# Fitting a minibinder to an AMP-binding enzyme domain

A histidine stands out at this site, one of a pair flanking a glutamate in a loop near hydrophobic stretches of strand and helix. It belongs to our target, a bacterial AMP-binding enzyme C-terminal domain-containing protein.

Target: MFNAHPDVKRTALVGVGREPVLCVEKEPGTKSTKEELTKELLALGARHEHTRRVKTVLFHPSFPVDIRHNAKIVREKLAVWAAQRLA

Starting minibinder, 64 residues: QRAVHLMVGLLRAWHNYAVDEGSEDRSMWRYFYSIAETLTKETTSKHDLRILQDIMATIKRILQ

Co-folded model of the target and the binder:
């Protein structure tokens, strides 16, 4: 792949109930597994006071984005999706 | 490098979530800014650097 650094294409936090849920879109072609990424992300989050509240990581195959520029993640759609996955 | 990239992603997720909620927690914003500053010194990715710079600019406006 042209850039060896990114294993994660996009991330977003959404609220499901009162819980912050981290949604991740994996970079295509990366060798890292979902399990490896989850462990690393939770470990990194646990090191900081504000981010240690995140206990749930979900993987979405392709984030819903604004089709005009692909610049903005549609968090409302992600939140609905996350709620359905956790129900 | 991998840990730095993942931390940029995590910071971006928290930052954007707090922006959308309209958070007025100034100590949290200062903390996010300090993490972003540290990451700008550690990253070799121009893509991640751009993300961090945007985050820092936004926080400056929030704290102004």
């Amino acid at each position: 792949m042209f850039n060896a650094h990114p294993d994660v294409k996009r991330t977003a936090l959404v609220g499901v109930g009162r819980e912050p849920v981290l949604c991740v879109e994996k970079e295509p072609g990366t060798k890292s597994t979902k399990e490896e990424l989850t462990k690393e992300l939770l470990a990194l989050g646990a090191r900081h006071e504000h981010t240690r509240r995140v206990k749930t990581v979900l993987f979405h195959p392709s984030f819903p984005v604004d089709i005009r520029h692909n610049a903005k993640i549609v968090r409302e759609k992600l939140a609905v999706w996350a709620a359905q996955r956790l129900a | 490098q991998r840990a730095v990239h993942l931390m940029v992603g995590l910071l971006r997720a928290w930052h954007n979530y707090a922006v959308d909620e309209g958070s007025e927690d100034r100590s949290m914003w200062r903390y996010f800014y300090s993490i972003a500053e540290t990451l700008t010194k550690e990253t070799t990715s121009k893509h991640d650097l751009r993300i961090l710079q945007d985050i820092m600019a936004t926080i400056k406006r929030i704290l102004q």

All structures and effects on binding here were computed, and none has been tested by experiment. Each mutant was compared with the parent, the best design up to that point. Swaps are always in the binder, and the residues they contact are the target's.

## Mutant 1: Y17A, S27A, K60E

These swaps fell one in each helix. The starting design had no reliable pose, so the old residues had no assignable contacts. The trio was predicted to be deleterious, and the mutant found no clear pose either.

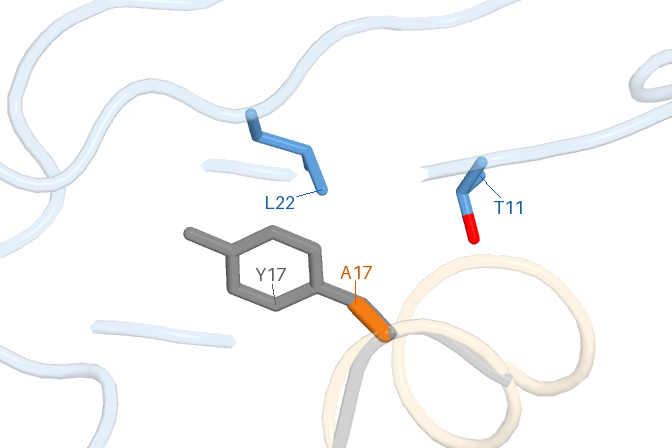
Y17A near target T11 and L22, with the old binder overlaid on the new pose; old side chains are gray, new ones orange and target residues blue. Throughout, dashed lines are the polar contacts of just the one model drawn; the text counts only contacts that most of the models share.

## Mutant 2: L6F, D20W

Two aromatics replaced helix 1 residues whose partners were unknown. The mutant was inferior by the score. Its placement remained uncertain, leaving no contacts to explain why.

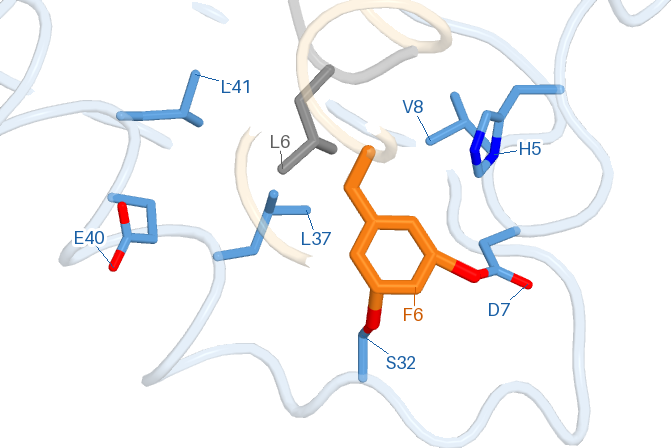
L6F with target V8, L37, E40 and L41.

## Mutant 3: L6E

The same leucine became an acid. This was predicted to destabilize the complex. Losing a hydrophobic side chain may have mattered, but no trustworthy pose showed it.

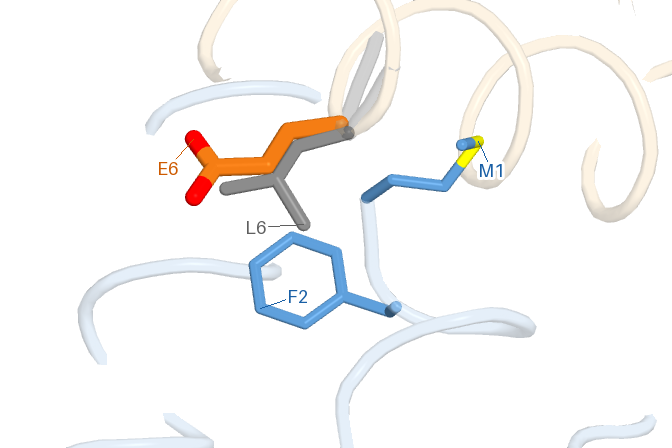
L6E near target M1 and F2, with the old binder overlaid on the new pose.

## Mutant 4: D25N

A loop aspartate with no known partner lost its charge. The swap was predicted to be neutral, the pose stayed unresolved, and the parent was kept.

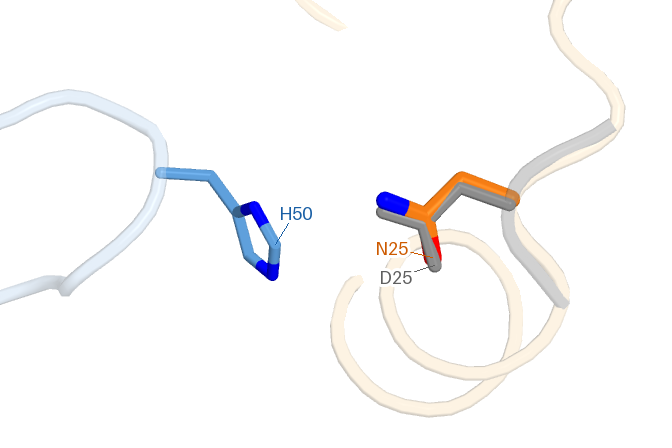
D25N near target H50.

## Mutant 5: A13E

A small helix 1 residue, its contacts undefined, became larger and charged. The predicted effect was deleterious. Again there was no dependable pose to interpret.

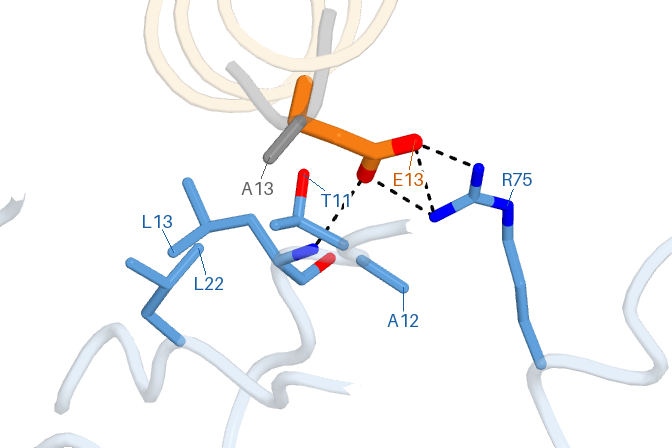
A13E with target T11, A12, L13 and L22.

## Mutant 6: W14F

Helix 1's tryptophan, also without an established contact, shrank to phenylalanine. This was predicted to stabilize the complex greatly, and the mutant became the parent.

A defined pose emerged, with F14 against target L13, H50, T51 and V54. The smaller, wholly nonpolar ring probably fitted where the indole could not, letting the helix settle.

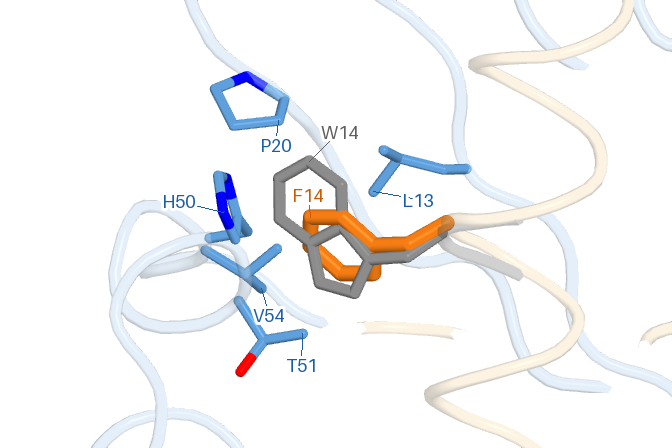
W14F among target L13, H50, T51 and V54.

## Mutant 7: R2H, A13S

Binder R2 had formed salt bridges with target D7 and E40 and a hydrogen bond with S32, while A13 rested on target T11 and A12. The pair of swaps was predicted to be strongly deleterious.

The pose was lost. Histidine lacks arginine's reach and dependable charge, and serine adds polarity at a close contact, so either could have been responsible.

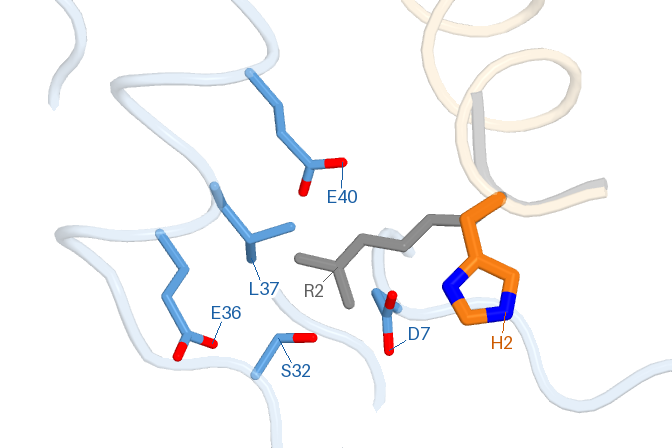
R2H near target D7, S32 and E40, with the mutant overlaid on the parent's pose.

## Mutant 8: G9Q, S27A, Y31E

Binder G9 had made a backbone hydrogen bond to target T11, and S27 had no consistent partner. Y31 lay against target H48 and H50, hydrogen bonding to H48. The mutant was superior by the score and became the parent.

Q9 kept the backbone bond and added packing on target V8 and T11, while A27 grazed H50. E31 nestled against H48, E49 and H50, hydrogen bonding to H50 and the backbone of E49 and H50. Elsewhere, binder M7 traded target H48 for L44, Y17 reached R75, and F14 left H50. A carboxylate suits a loop offering backbone NH groups, and replacing glycine should steady a helix, but no swap was isolated.

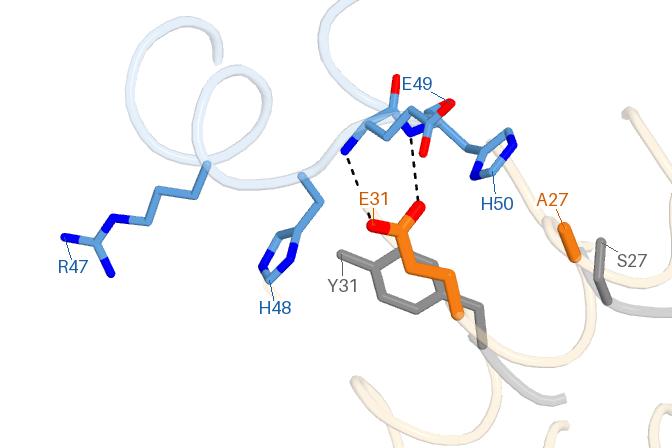
Y31E and S27A beside the target loop from R47 to H50.

## Mutant 9: D20Y, I35N

Binder D20 had a salt bridge with target R75, and I35 leaned on H48. Changing both was predicted to destabilize the complex severely.

Y20 still met R75 but could not pair with its charge, and N35 only brushed H48. Despite new packing by binder L10 and F14, Y17 lost target R75 and E31 lost its packing on E49. Giving up both an ion pair and a hydrophobic contact likely outweighed the gains.

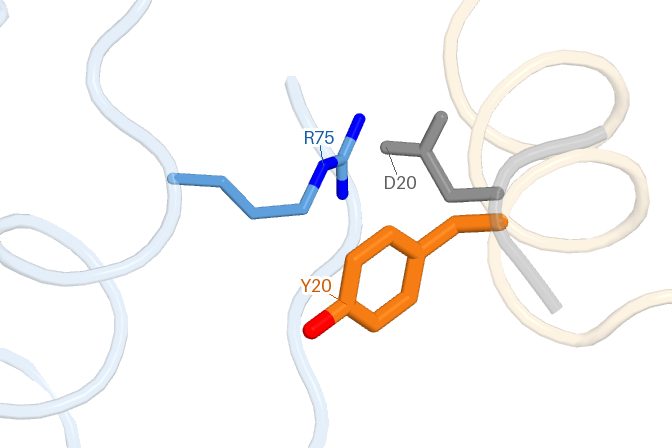
D20Y beside target R75.

## Mutant 10: Q9V, T44H

Binder Q9 had touched target V8 and T11, while loop residue T44 had no lasting contact. The result was predicted to be neutral, so the parent stayed.

V9 kept the same packing and backbone bond, and H44 found no partner. Position 9 apparently did not need glutamine's amide.

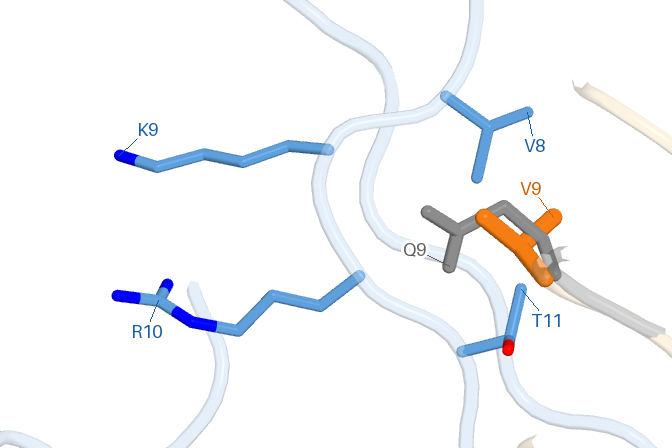
Q9V beside target V8, K9, R10 and T11.

## Mutant 11: A3R, E31R

Binder A3 had just reached target L44, and E31 held the hydrogen bonds to the histidine loop. By the score, the double mutant was far inferior.

R3 packed on L44 but came close to the like charge of target R47. R31 kept only packing on H50, with the hydrogen bonds gone. Repulsion and the missing carboxylate were both plausible causes.

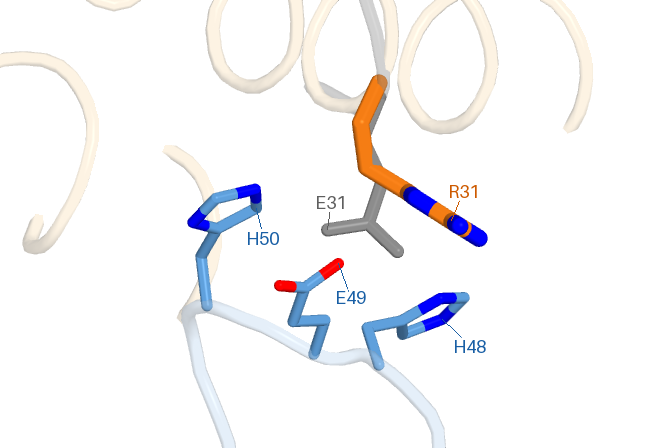
E31R with target H48, E49 and H50.

## Mutant 12: L6A, A13L, F14V

Binder L6 had sat among target V8, L37, E40, L41 and L44. A13 lay on T11 and A12, and F14 on L13, T51 and V54. The combination was predicted to be highly deleterious.

No reliable pose survived. Shrinking two hydrophobic anchors while enlarging the alanine probably spoiled helix 1's fit, though their shares could not be separated.

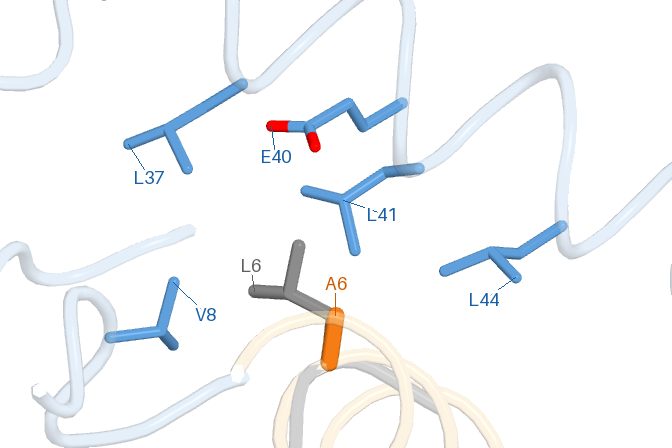
L6A among target V8, L37, E40, L41 and L44, with the mutant overlaid on the parent's pose.

## Mutant 13: A27M, F32W, S45D

Binder A27 had skimmed target H50, F32 had packed against it, and S45 had no regular partner. Together the swaps were predicted to destabilize the complex.

W32 added target T51, M27 still only grazed H50, and D45 brushed target A4. Binder Y17 lost R75, and E31 lost its packing on E49. The extra bulk may have nudged the binder out of place.

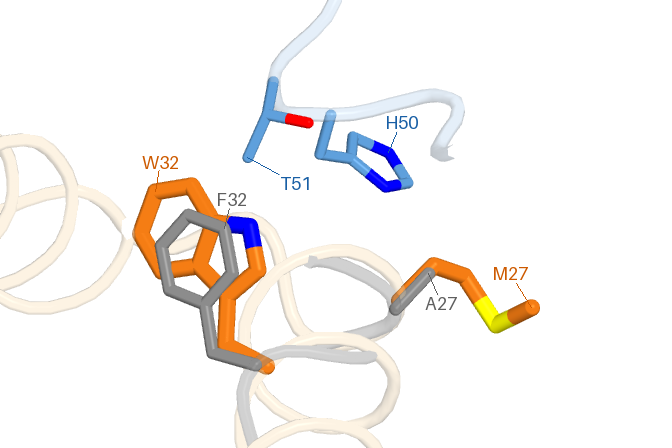
F32W and A27M near target H50 and T51.

## Mutant 14: Y17I

Binder Y17 had spanned target L13, V14 and R75. Isoleucine was far inferior by the score.

I17 touched only L13. The lost contacts might have contributed, or a side chain branched so near the backbone might have fitted poorly.

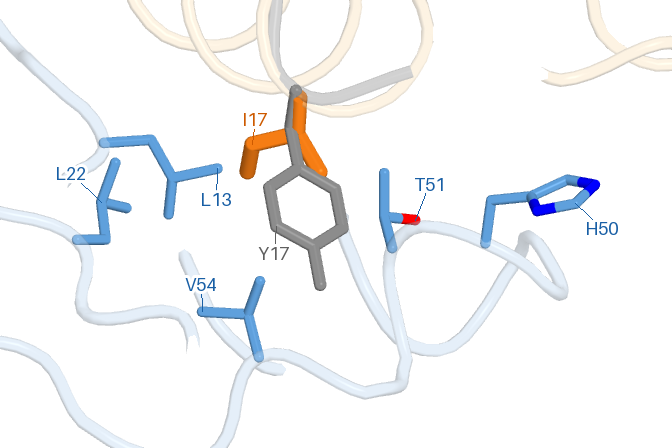
Y17I near target L13, L22 and V54, with the old binder overlaid on the new pose.

## Mutant 15: A3S, Y17A

Binder A3 had lightly touched target L44, and Y17 again started against L13, V14 and R75. The pair was predicted to be beneficial and was carried forward.

S3 grazed target E40 and L44, while A17 kept only L13. Isoleucine had lost the same contacts, so its branched shape looked the likelier problem. The contacts did not explain this gain, and neither swap was tested alone. Y17A had also appeared in mutant 1, but with different companions and no defined pose.

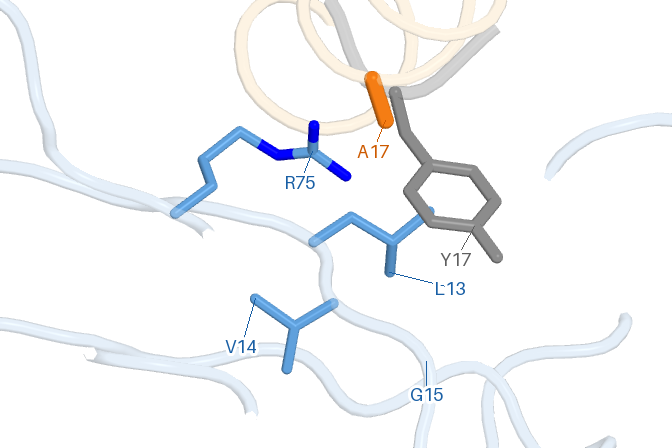
Y17A near target L13, V14, G15 and R75.

## Mutant 16: A13K

Binder A13 had fitted against target T11 and A12. Lysine was predicted to destabilize the complex sharply.

The pose dissolved. Helix 1 probably ran too close to the target strand to admit a long, charged side chain, consistent with the poorer showing of every mutant that replaced this alanine.

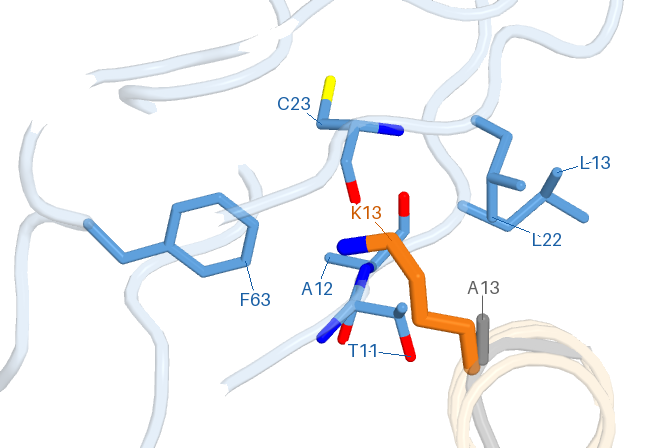
A13K near target T11, A12, L13 and L22, with the mutant overlaid on the parent's pose.

## Mutant 17: L6E, M28Y, I35F

Binder L6 had packed on target V8, L37, E40 and L41, M28 on H50, and I35 on H48. The mutant was much inferior by the score.

It had no credible pose. Placing an acid among hydrophobic residues and beside target E40 was a likely cost, though the two new rings could also have crowded the histidines.

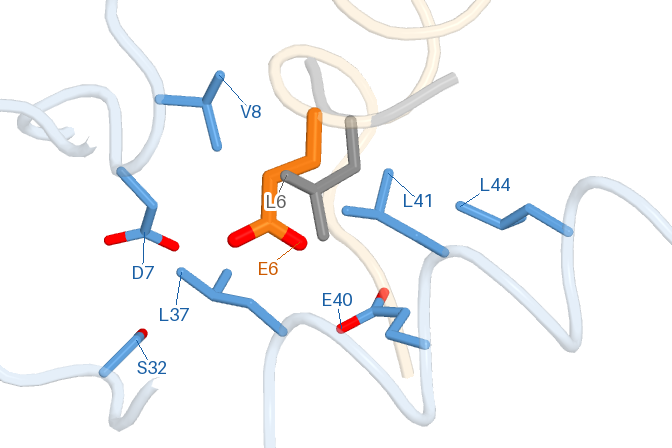
L6E among target V8, L37, E40 and L41, with the mutant overlaid on the parent's pose.

## What this target wants

The best design was mutant 15, carrying A3S, G9Q, W14F, Y17A, S27A and Y31E. It was far superior to the start by the score, with a confidently predicted interface.

Final design: QRSVHLMVQLLRAFHNAAVDEGSEDRAMWREFYSIAETLTKETTSKHDLRILQDIMATIKRILQ

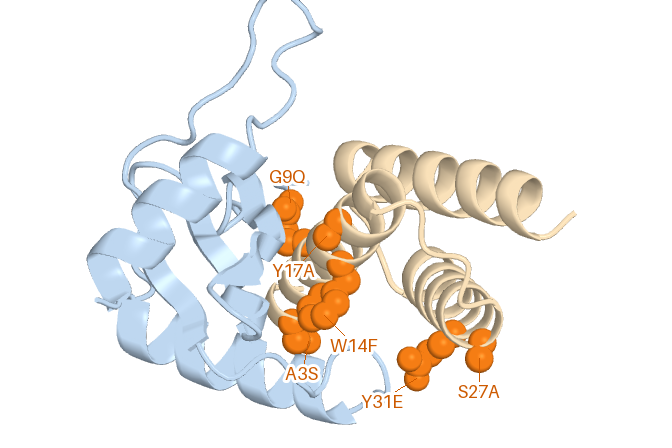
The final complex, target pale blue and binder pale orange, with side chains that differ from the start as orange spheres.

The predictions favored a closely fitted, hydrophobic face on binder helix 1. Phenylalanine at 14, against target L13, T51 and V54, had the clearest support. Leucine at 6 met target V8, L37 and L41, with M7 and L10 covering L44. Position 13 favored alanine, while 17 accepted alanine and 9 took glutamine or valine.

Complementary charges flanked that face: binder R2 for target D7 and E40, and D20 for R75. On helix 2, the models favored glutamate at 31 to hydrogen bond with the histidine loop, with M28 and F32 on target H50 and I35 on H48. These preferences rested on combined swaps.

The predictions argued against tryptophan at 14, charge or bulk at 13, isoleucine at 17 and an acid at 6. Less certainly, they disfavored arginine at 3 or 31 and larger side chains around the target's histidines.